# Nanobody variants against an ArsR-type helix-turn-helix protein

An aspartate stood out in this site, lying in a target loop just ahead of a run of four prolines. The target was an HTH arsR-type domain-containing protein from Alphaproteobacteria, and the binder was a nanobody (VHH). All structures and outcomes below were predicted by computation, and none was checked by experiment.

Target sequence: MTQDELIDGLKALAHPVRLRILQTLSGVERNVGEIDDAADIGQPTLSQQLAVLRNAGLVTTRKDAKLVFYRIDEERLGAISTALGGLAGIDRAPPPPAPRKAPGVANFARLG

Starting nanobody: EVQLVESGGGVVQPGGSLRLSCAASGFIISYYAMSWVRQAPGKGPEWVSSISPNGRSTLYADSVKGRFTISRDNSKNTLYLQMNSLRPEDTALYYCARDLYTGGGWRYNYSSQGTLVTVSS

A model of the two together, with the target as the first chain:
């Protein structure tokens, strides 16, 4: 994440409707109808605000047949949280990976 | 583009020392915790060490405690691993990784290609 990406993410978070959308997506994936049912926003506002969140990289989409599902981009939101936490003096090393029968096993994402 | 480029590997005798460097580009390193991971021939990846975004907190695998020191220079966008008292079992491909701990899912979303450390007489 670059500084410009951090600023864009913070700008996208600074809105009551967008925060409500993100709260409905905490730990879950939802299509547009499910988001509207949970947050009671209505169209076209819901689609406009989802576009702002997606363009800022705060949500990602997956198509399944006719439906588009939204989820929080946990990597982007995690990085924003860490950057803000550092300003507040929060600075902790991540815990060791969960042990397996071999020493020290880590979860990987492939370099993209 | 996000890149992690490591250097400083080589062949050393048991008891020797090496310092690995990992230069980051395309992102601000101080927004992330960073980790060193190694992979010995024919084995799975093994976590070695992690450091907090501002460097105030460090953790080590038991197999390297007291011998290895992780550090960072955020002004140079660079991560380091000082390896002392090297043993033959430290022979591995060493790579640095951007650590995005979220408590549940994907932890490393970018890693370097690796630098080979060989400890033999």
């Amino acid at each position: 994440m670059t500084q410009d990406e951090l600023i864009d993410g913070l700008k996208a978070l600074a809105h009551p409707v967008r925060l409500r959308i993100l709260q409905t997506l905490s730990g879950v994936e939802r299509n547009v109808g499910e988001i509207d049912d949970a947050a009671d926003i209505g169209q076209p506002t819901l689609s406009q605000q989802l576009a702002v969140l997606r363009n800022a990289g705060l949500v990602t989409t997956r198509k399944d047949a006719k439906l588009v599902f939204y989820r929080i981009d946990e990597e982007r939101l995690g990085a924003i949280s860490t950057a803000l936490g550092g300003l507040a003096g929060i600075d902790r090393a991540p815990p060791p990976p969960a042990p397996r029968k071999a020493p020290g096993v880590a979860n990987f994402a492939r370099l993209g | 583009e996000v890149q992690l480029v490591e250097s400083g590997g080589g062949v050393v005798q048991p008891g020797g020392s090496l310092r690995l460097s990992c230069a980051a580009s395309g992102f601000i390193i101080s927004y992330y915790a960073m980790s060193w991971v190694r992979q010995a021939p024919g084995k799975g990846p093994e976590w070695v060490s992690s450091i907090s975004p501002n460097g105030r907190s460090t953790l080590y695998a038991d197999s390297v405690k007291g011998r290895f020191t992780i550090s960072r220079d955020n002004s140079k966008n660079t991560l380091y691993l000082q390896m002392n008292s090297l043993r033959p079992e430290d022979t591995a491909l060493y790579y640095c990784a951007r650590d995005l701990y979220t408590g549940g899912g994907w932890r490393y979303n970018y890693s370097s290609q690796g630098t080979l450390v060989t400890v033999s007489s």

Numbering ran sequentially along each chain, without an antibody scheme. In the starting model, the nanobody's CDR2 loop met that aspartate, target Asp91. CDR1 lay against the target's N-terminus and the helix carrying Ala79 and Ala83, while CDR3 reached target Glu75, the prolines and Phe108. Each design was made from the best nanobody so far, called the reference, and compared with it. All mutations were in the nanobody.

## The proline run and the neighbouring helix

The first design carried S50L, at a serine just before CDR2 that rested against target Pro94. The modelled interface deteriorated sharply. No reliable binding geometry emerged, possibly because leucine needed more room than the proline ring left.

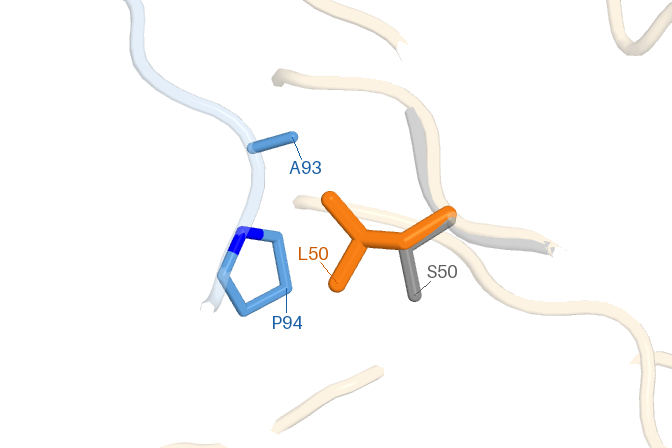
S50L laid onto the earlier pose, with the old side chain in gray, the new one in orange, and target Ala93 and Pro94 in blue. These views use one predicted model apiece and draw its polar contacts as dashes; the text counts only contacts that most of the models share.

P53A replaced the CDR2 proline that touched Thr82 in the target helix. It underperformed the reference by a wide margin in silico, and the nanobody could not be placed with confidence. Alanine probably gave up both the ring's contact and its restraint on the loop backbone.

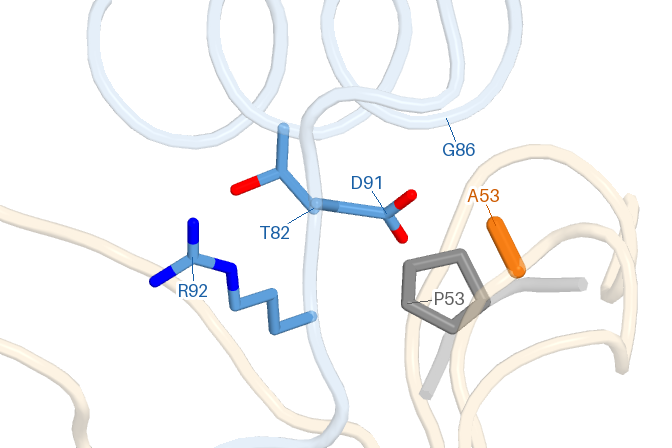
P53A with target Thr82, Gly86, Asp91 and Arg92.

Y31G+R107I changed Tyr31 in CDR1, which lay across target Met1, Leu6 and Ala83, and Arg107 in CDR3, which hydrogen-bonded to the backbone of target Pro95. The pair was predicted to destabilize the complex severely, leaving its arrangement uncertain. Uncovering a hydrophobic patch or losing the hydrogen bond could each have contributed.

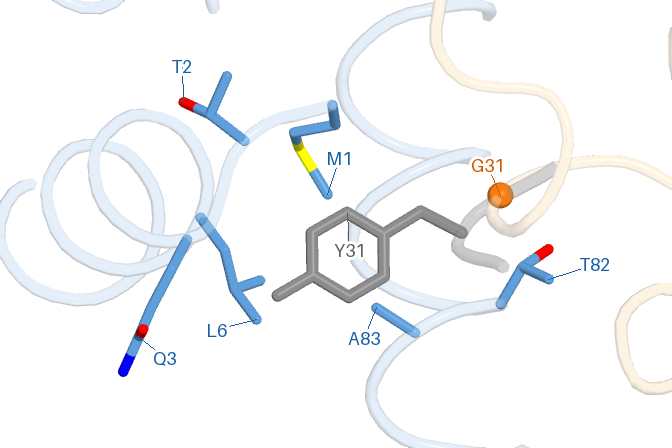
Y31G near target Met1, Leu6, Thr82 and Ala83.

In S52Y+Y101I, the CDR2 serine had hydrogen-bonded to target Asp91 and touched Arg92, and the CDR3 tyrosine had covered target Pro94 and Pro95. This design fell far short in silico and gave no dependable pose. Crowding at the aspartate and loss of an aromatic face against the prolines were both plausible causes.

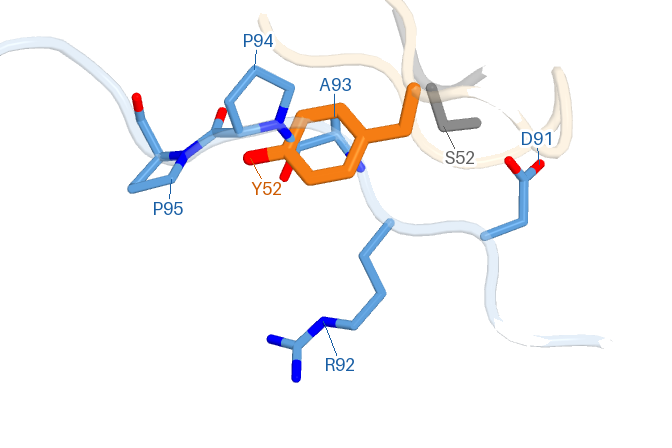
S52Y laid onto the earlier pose, beside target Asp91 through Pro95.

S57Y enlarged a CDR2 serine that contacted target Arg92 and Ala93 and hydrogen-bonded to the latter's backbone. A large deterioration of the modelled interface followed. New contacts could not be assigned, but a ring may have been too bulky so close to the target's main chain.

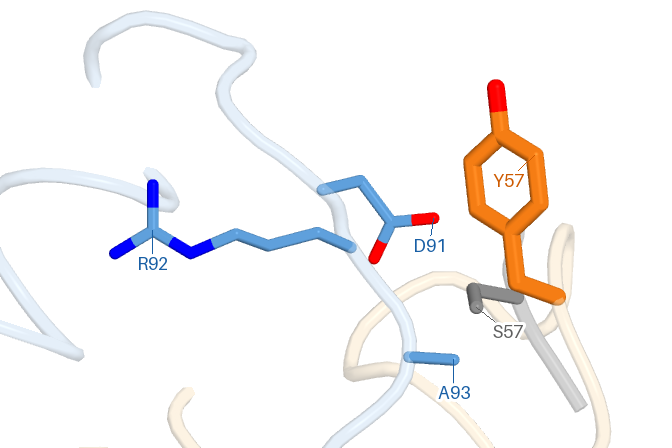
S57Y with target Asp91, Arg92 and Ala93.

R107W exchanged only the arginine that bonded to the backbone of target Pro95. The mutation was predicted to be strongly destabilizing, and the model settled on no clear pose. A rigid indole perhaps could not substitute for a flexible, charged side chain. The starting nanobody remained the reference.

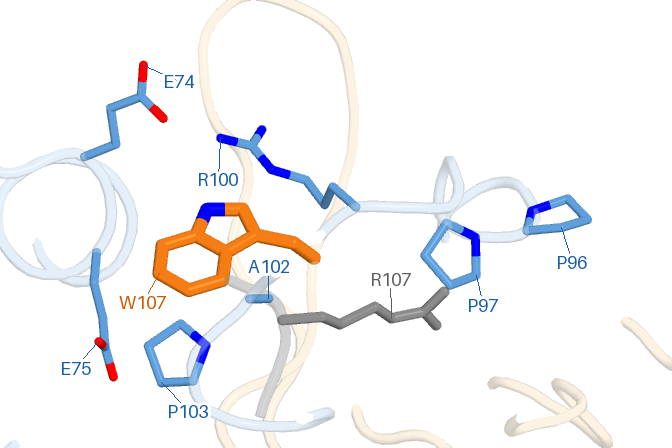
R107W with target residues including Glu74, Glu75, Pro96 and Pro97.

## CDR1 and the target's N-terminus

G26M added a side chain at the start of CDR1, where glycine only grazed target Thr2. The design underperformed in silico, and its placement was uncertain. So marginal a contact explained little, although the loop may have relied on glycine's backbone freedom.

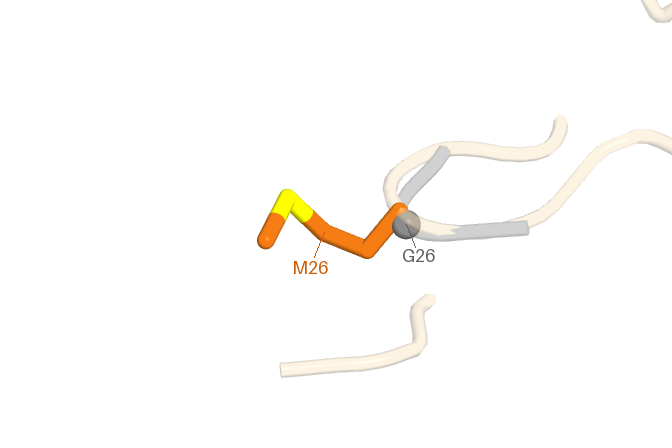
G26M laid onto the earlier pose, with no target residue close enough to be drawn.

Next door, F27L replaced a phenylalanine in faint contact with target Met1. The modelled interface deteriorated greatly, and no trustworthy pose remained. Phenylalanine here often supports CDR1 from within, so the mutation may have unsettled nanobody Ile28 and Tyr32, both hydrogen-bonded to the backbone of target Met1.

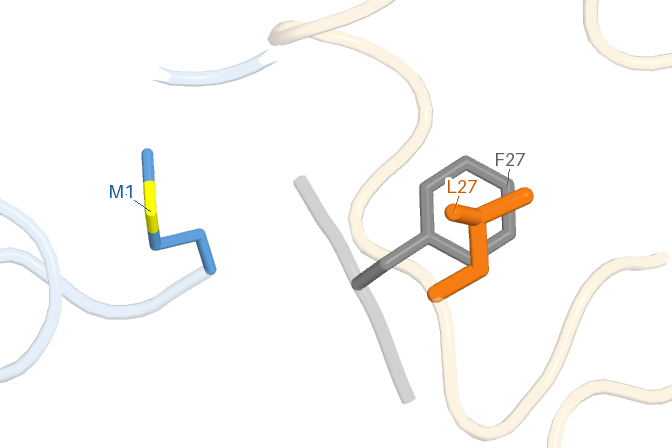
F27L beside target Met1.

## CDR2 and the aspartate loop

N54Q lengthened by one methylene a CDR2 residue that leaned on target Asp91 and hydrogen-bonded to it through its own backbone. It was predicted to stabilize the complex and became the reference. Gln54 kept both interactions, while nanobody Tyr95 lost contact with target Phe108. The contacts did not explain the gain.

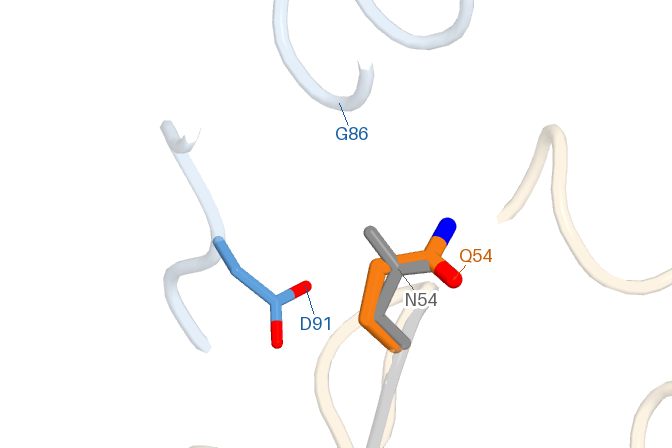
N54Q with target Gly86 and Asp91.

On the N54Q background, I51L+S52R altered an isoleucine that brushed target Ala93 and Pro94, along with the serine bonded to target Asp91. The combination underperformed heavily in silico and could not be positioned reliably. Although arginine complements aspartate in charge, it may have been too long for the serine's place.

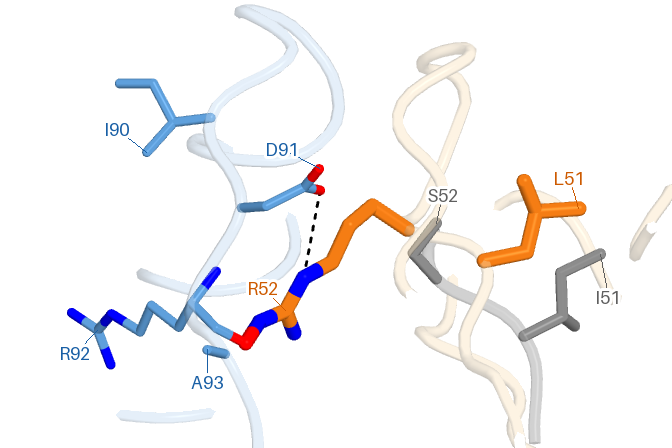
I51L+S52R with target Ile90, Asp91, Arg92 and Ala93.

I51L was then made alone, at the same glancing contact with target Ala93 and Pro94. The modelled interface deteriorated, though less than with the pair. Leu51 had no persistent target contact, and its different branching may have disturbed the packing beneath CDR2. The comparison suggested that S52R had added a penalty of its own.

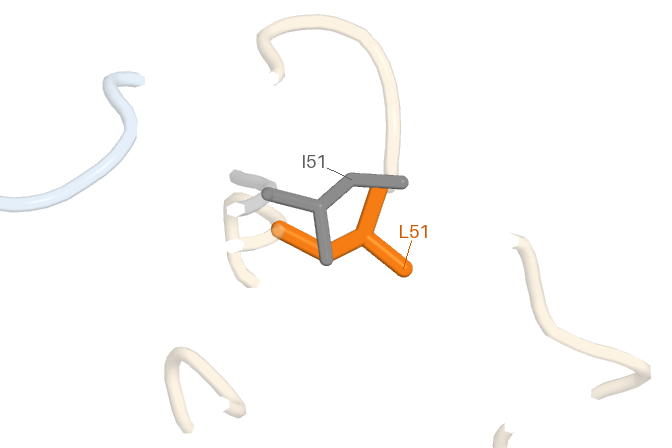
I51L, with no target residue near enough to be drawn.

## The helical face and the adjoining loop

Y31I+A33V changed two CDR1 residues, the tyrosine over target Met1, Leu6 and Ala83 and the alanine against target Pro94. Together they were predicted to destabilize the complex. In a shifted pose, Ile31 kept target Met1 and Ala83 but missed Leu6, and Val33 still met target Pro94. Nanobody Arg56 gained a hydrogen bond to the backbone of target Gly89, whereas nanobody Phe27, Tyr32 and Ser57 lost target Met1, Ala79 and Arg92, respectively. Either shorter reach at 31 or added bulk at 33 could have been responsible.

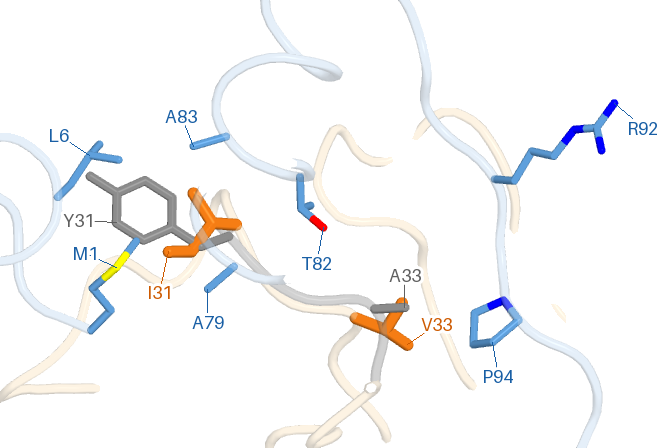
Y31I+A33V with target residues including Met1, Leu6, Ala83 and Pro94.

R98H replaced an arginine at the base of CDR3 that formed a salt bridge with target Glu75 in the reference. The design performed about equally in silico and was not kept. His98 hydrogen-bonded to target Glu75 and touched Leu111, and nanobody Thr102 reached target Glu74. Losses in CDR2 may have offset these contacts: Gly55 and Ser57 gave up their hydrogen bonds to target Asp91 and Ala93, and Ser57 also left target Arg92.

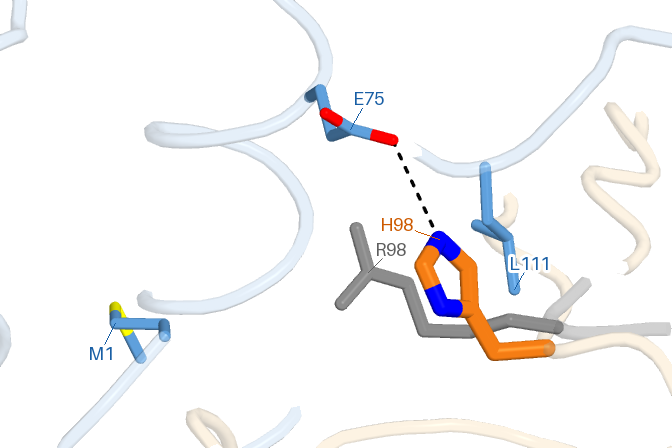
R98H with target Met1, Glu75 and Leu111.

R56G removed a CDR2 side chain from a residue that lay against target Asp91 and bonded to it through the main chain. Predicted stability was essentially unchanged, so the reference stood. Gly56 retained the hydrogen bond, which suggested that the backbone mattered more here than the charge. Elsewhere, nanobody Phe27 lost target Met1, and nanobody Ser57 lost its contact with target Arg92 and its bond to Ala93.

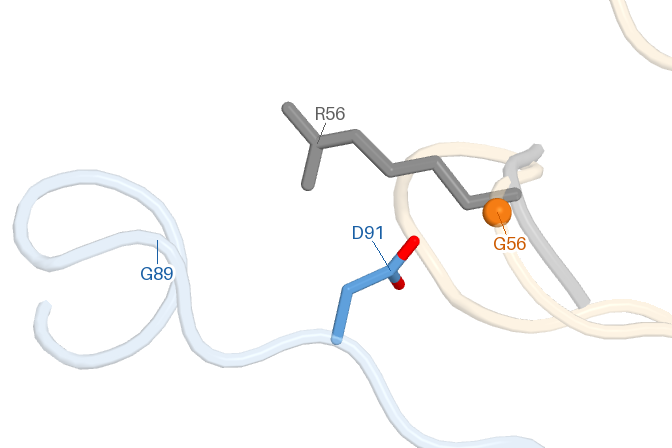
R56G with target Gly89 and Asp91.

S57A+R98L replaced the serine that lay along target Arg92 and bonded to the Ala93 backbone, together with the arginine paired with target Glu75. The modelled interface deteriorated drastically, with no credible geometry to inspect. Neither new side chain could form hydrogen bonds, a possible cause, but their separate costs were unknown.

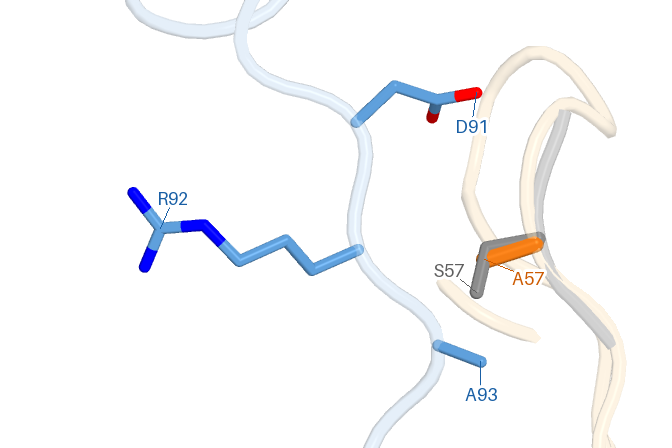
S57A laid onto the earlier pose, with target Asp91, Arg92 and Ala93.

Y31H put a smaller, more polar ring in place of the tyrosine on target Met1, Leu6 and Ala83. It underperformed by a large margin in silico, and the pose was unresolved. Taken with the glycine and isoleucine designs, this suggested that the patch favored a large hydrophobic surface, which a ring alone did not guarantee.

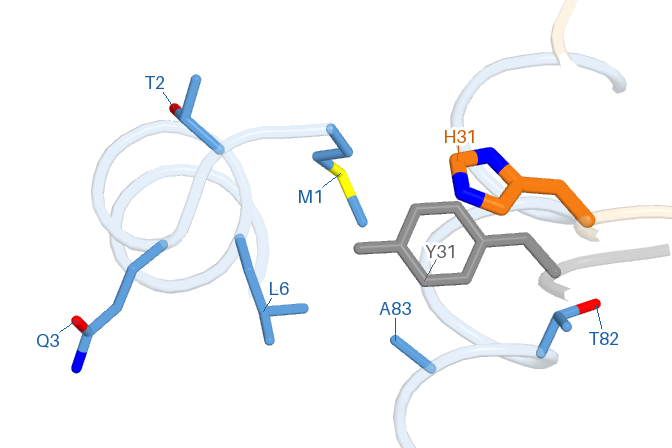
Y31H near target Met1, Gln3, Leu6 and Ala83.

## CDR2 and CDR3 along the target's C-terminal stretch

T58W+Y108V changed two residues with only light contacts in the reference, Thr58 at the end of CDR2 near target Ala93 and Tyr108 in CDR3 near target Pro97. The modelled interface improved, and both mutations joined N54Q in the reference. The pose shifted, with nanobody Val108 settling against target Phe108 while Trp58 still only skimmed target Ala93. Nanobody Thr102 and Trp106 gained contacts with target Glu74 and Ala93, respectively. Nanobody Ser57 stopped packing against target Arg92 and Ala93, and nanobody Leu59 also left that alanine. The hydrophobic valine contact may have helped, but neither mutation was tested alone.

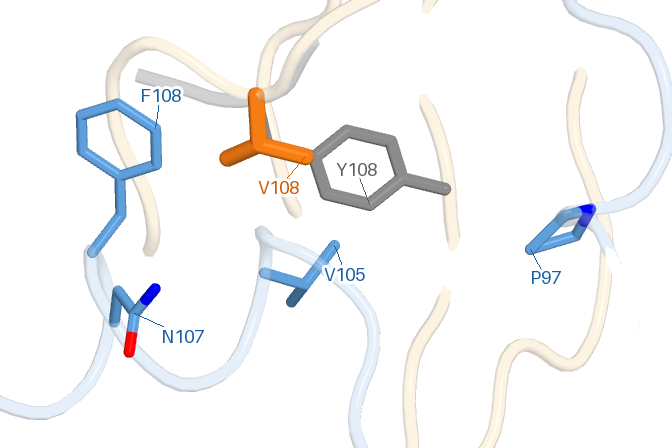
Y108V with target Pro97, Val105, Asn107 and Phe108.

V108H exchanged the valine now resting on target Phe108. The complex was predicted to be about as stable as before, and valine was retained. His108 met the same phenylalanine, which suggested that either side chain could supply the contact. Nanobody Gly55 lost its hydrogen bond to target Asp91, and nanobody Asn109 its packing against target Glu75.

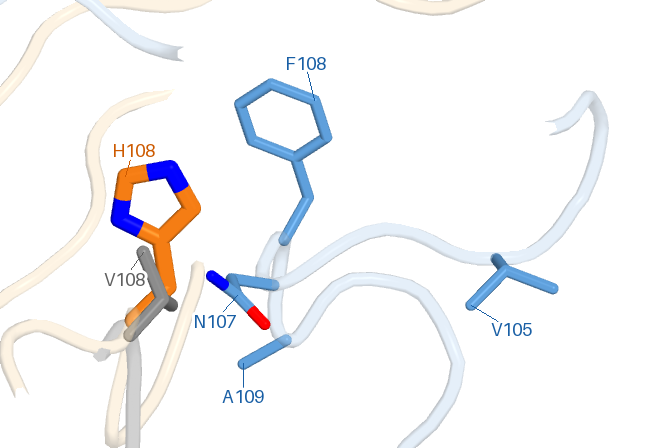
V108H with target Val105, Asn107, Phe108 and Ala109.

S52D+R107Q changed the serine that bonded to target Asp91 and touched Arg92 and Ala93, plus an arginine with no lasting target contact in this reference. Severe destabilization was predicted, and no convincing pose was found. Repulsion between nanobody Asp52 and target Asp91 was a likely factor, although the earlier R107W result left room for a cost from R107Q too.

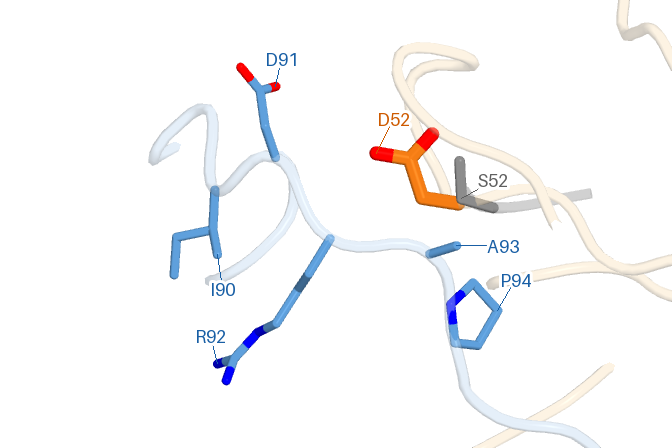
S52D beside target Ile90 through Pro94.

## The whole interface

The best design overall was N54Q+T58W+Y108V. It far outperformed the starting nanobody in silico, although its interface was predicted with only moderate confidence.

Final nanobody: EVQLVESGGGVVQPGGSLRLSCAASGFIISYYAMSWVRQAPGKGPEWVSSISPQGRSWLYADSVKGRFTISRDNSKNTLYLQMNSLRPEDTALYYCARDLYTGGGWRVNYSSQGTLVTVSS

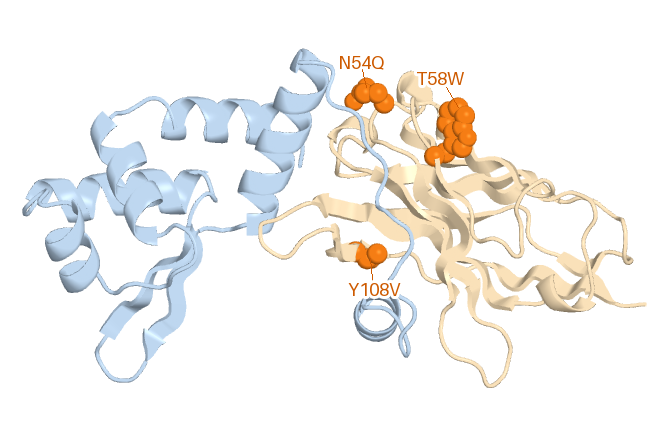
The whole final complex, with the target in pale blue, the nanobody in pale orange, and the side chains changed by N54Q+T58W+Y108V as orange spheres.

The predictions favored a binder whose CDR2 fitted closely around target Asp91, with hydrogen bonds from Ser52 and the backbone of positions 54 to 56. Small serines were preferred at nanobody positions 50, 52 and 57, along with isoleucine at 51 and proline at 53, the latter against target Thr82. Glutamine did better than asparagine at 54, while the side chain at 56 appeared dispensable.

In CDR1, the models favored the broad ring of Tyr31 over target Met1, Leu6 and Ala83, with nanobody Gly26 and Phe27 preserved despite their slight contacts. In the final CDR3, Leu100 lay on the target helix at Glu75, Gly78 and Ala79, and Trp106 covered target Arg92 through Pro95. Nanobody position 98 accepted arginine or histidine as a polar partner for target Glu75. With Trp58 present, nanobody position 108 accepted valine or histidine against target Phe108.

The predictions disfavored bulky residues at nanobody positions 50 and 57, histidine at 31 and tryptophan at 107. Every design with a large or charged residue at 52 also fared much worse, though each carried a second mutation. Overall, the models preferred small polar side chains and backbone hydrogen bonds at the aspartate loop, with hydrophobic cover for the helices and prolines on either side.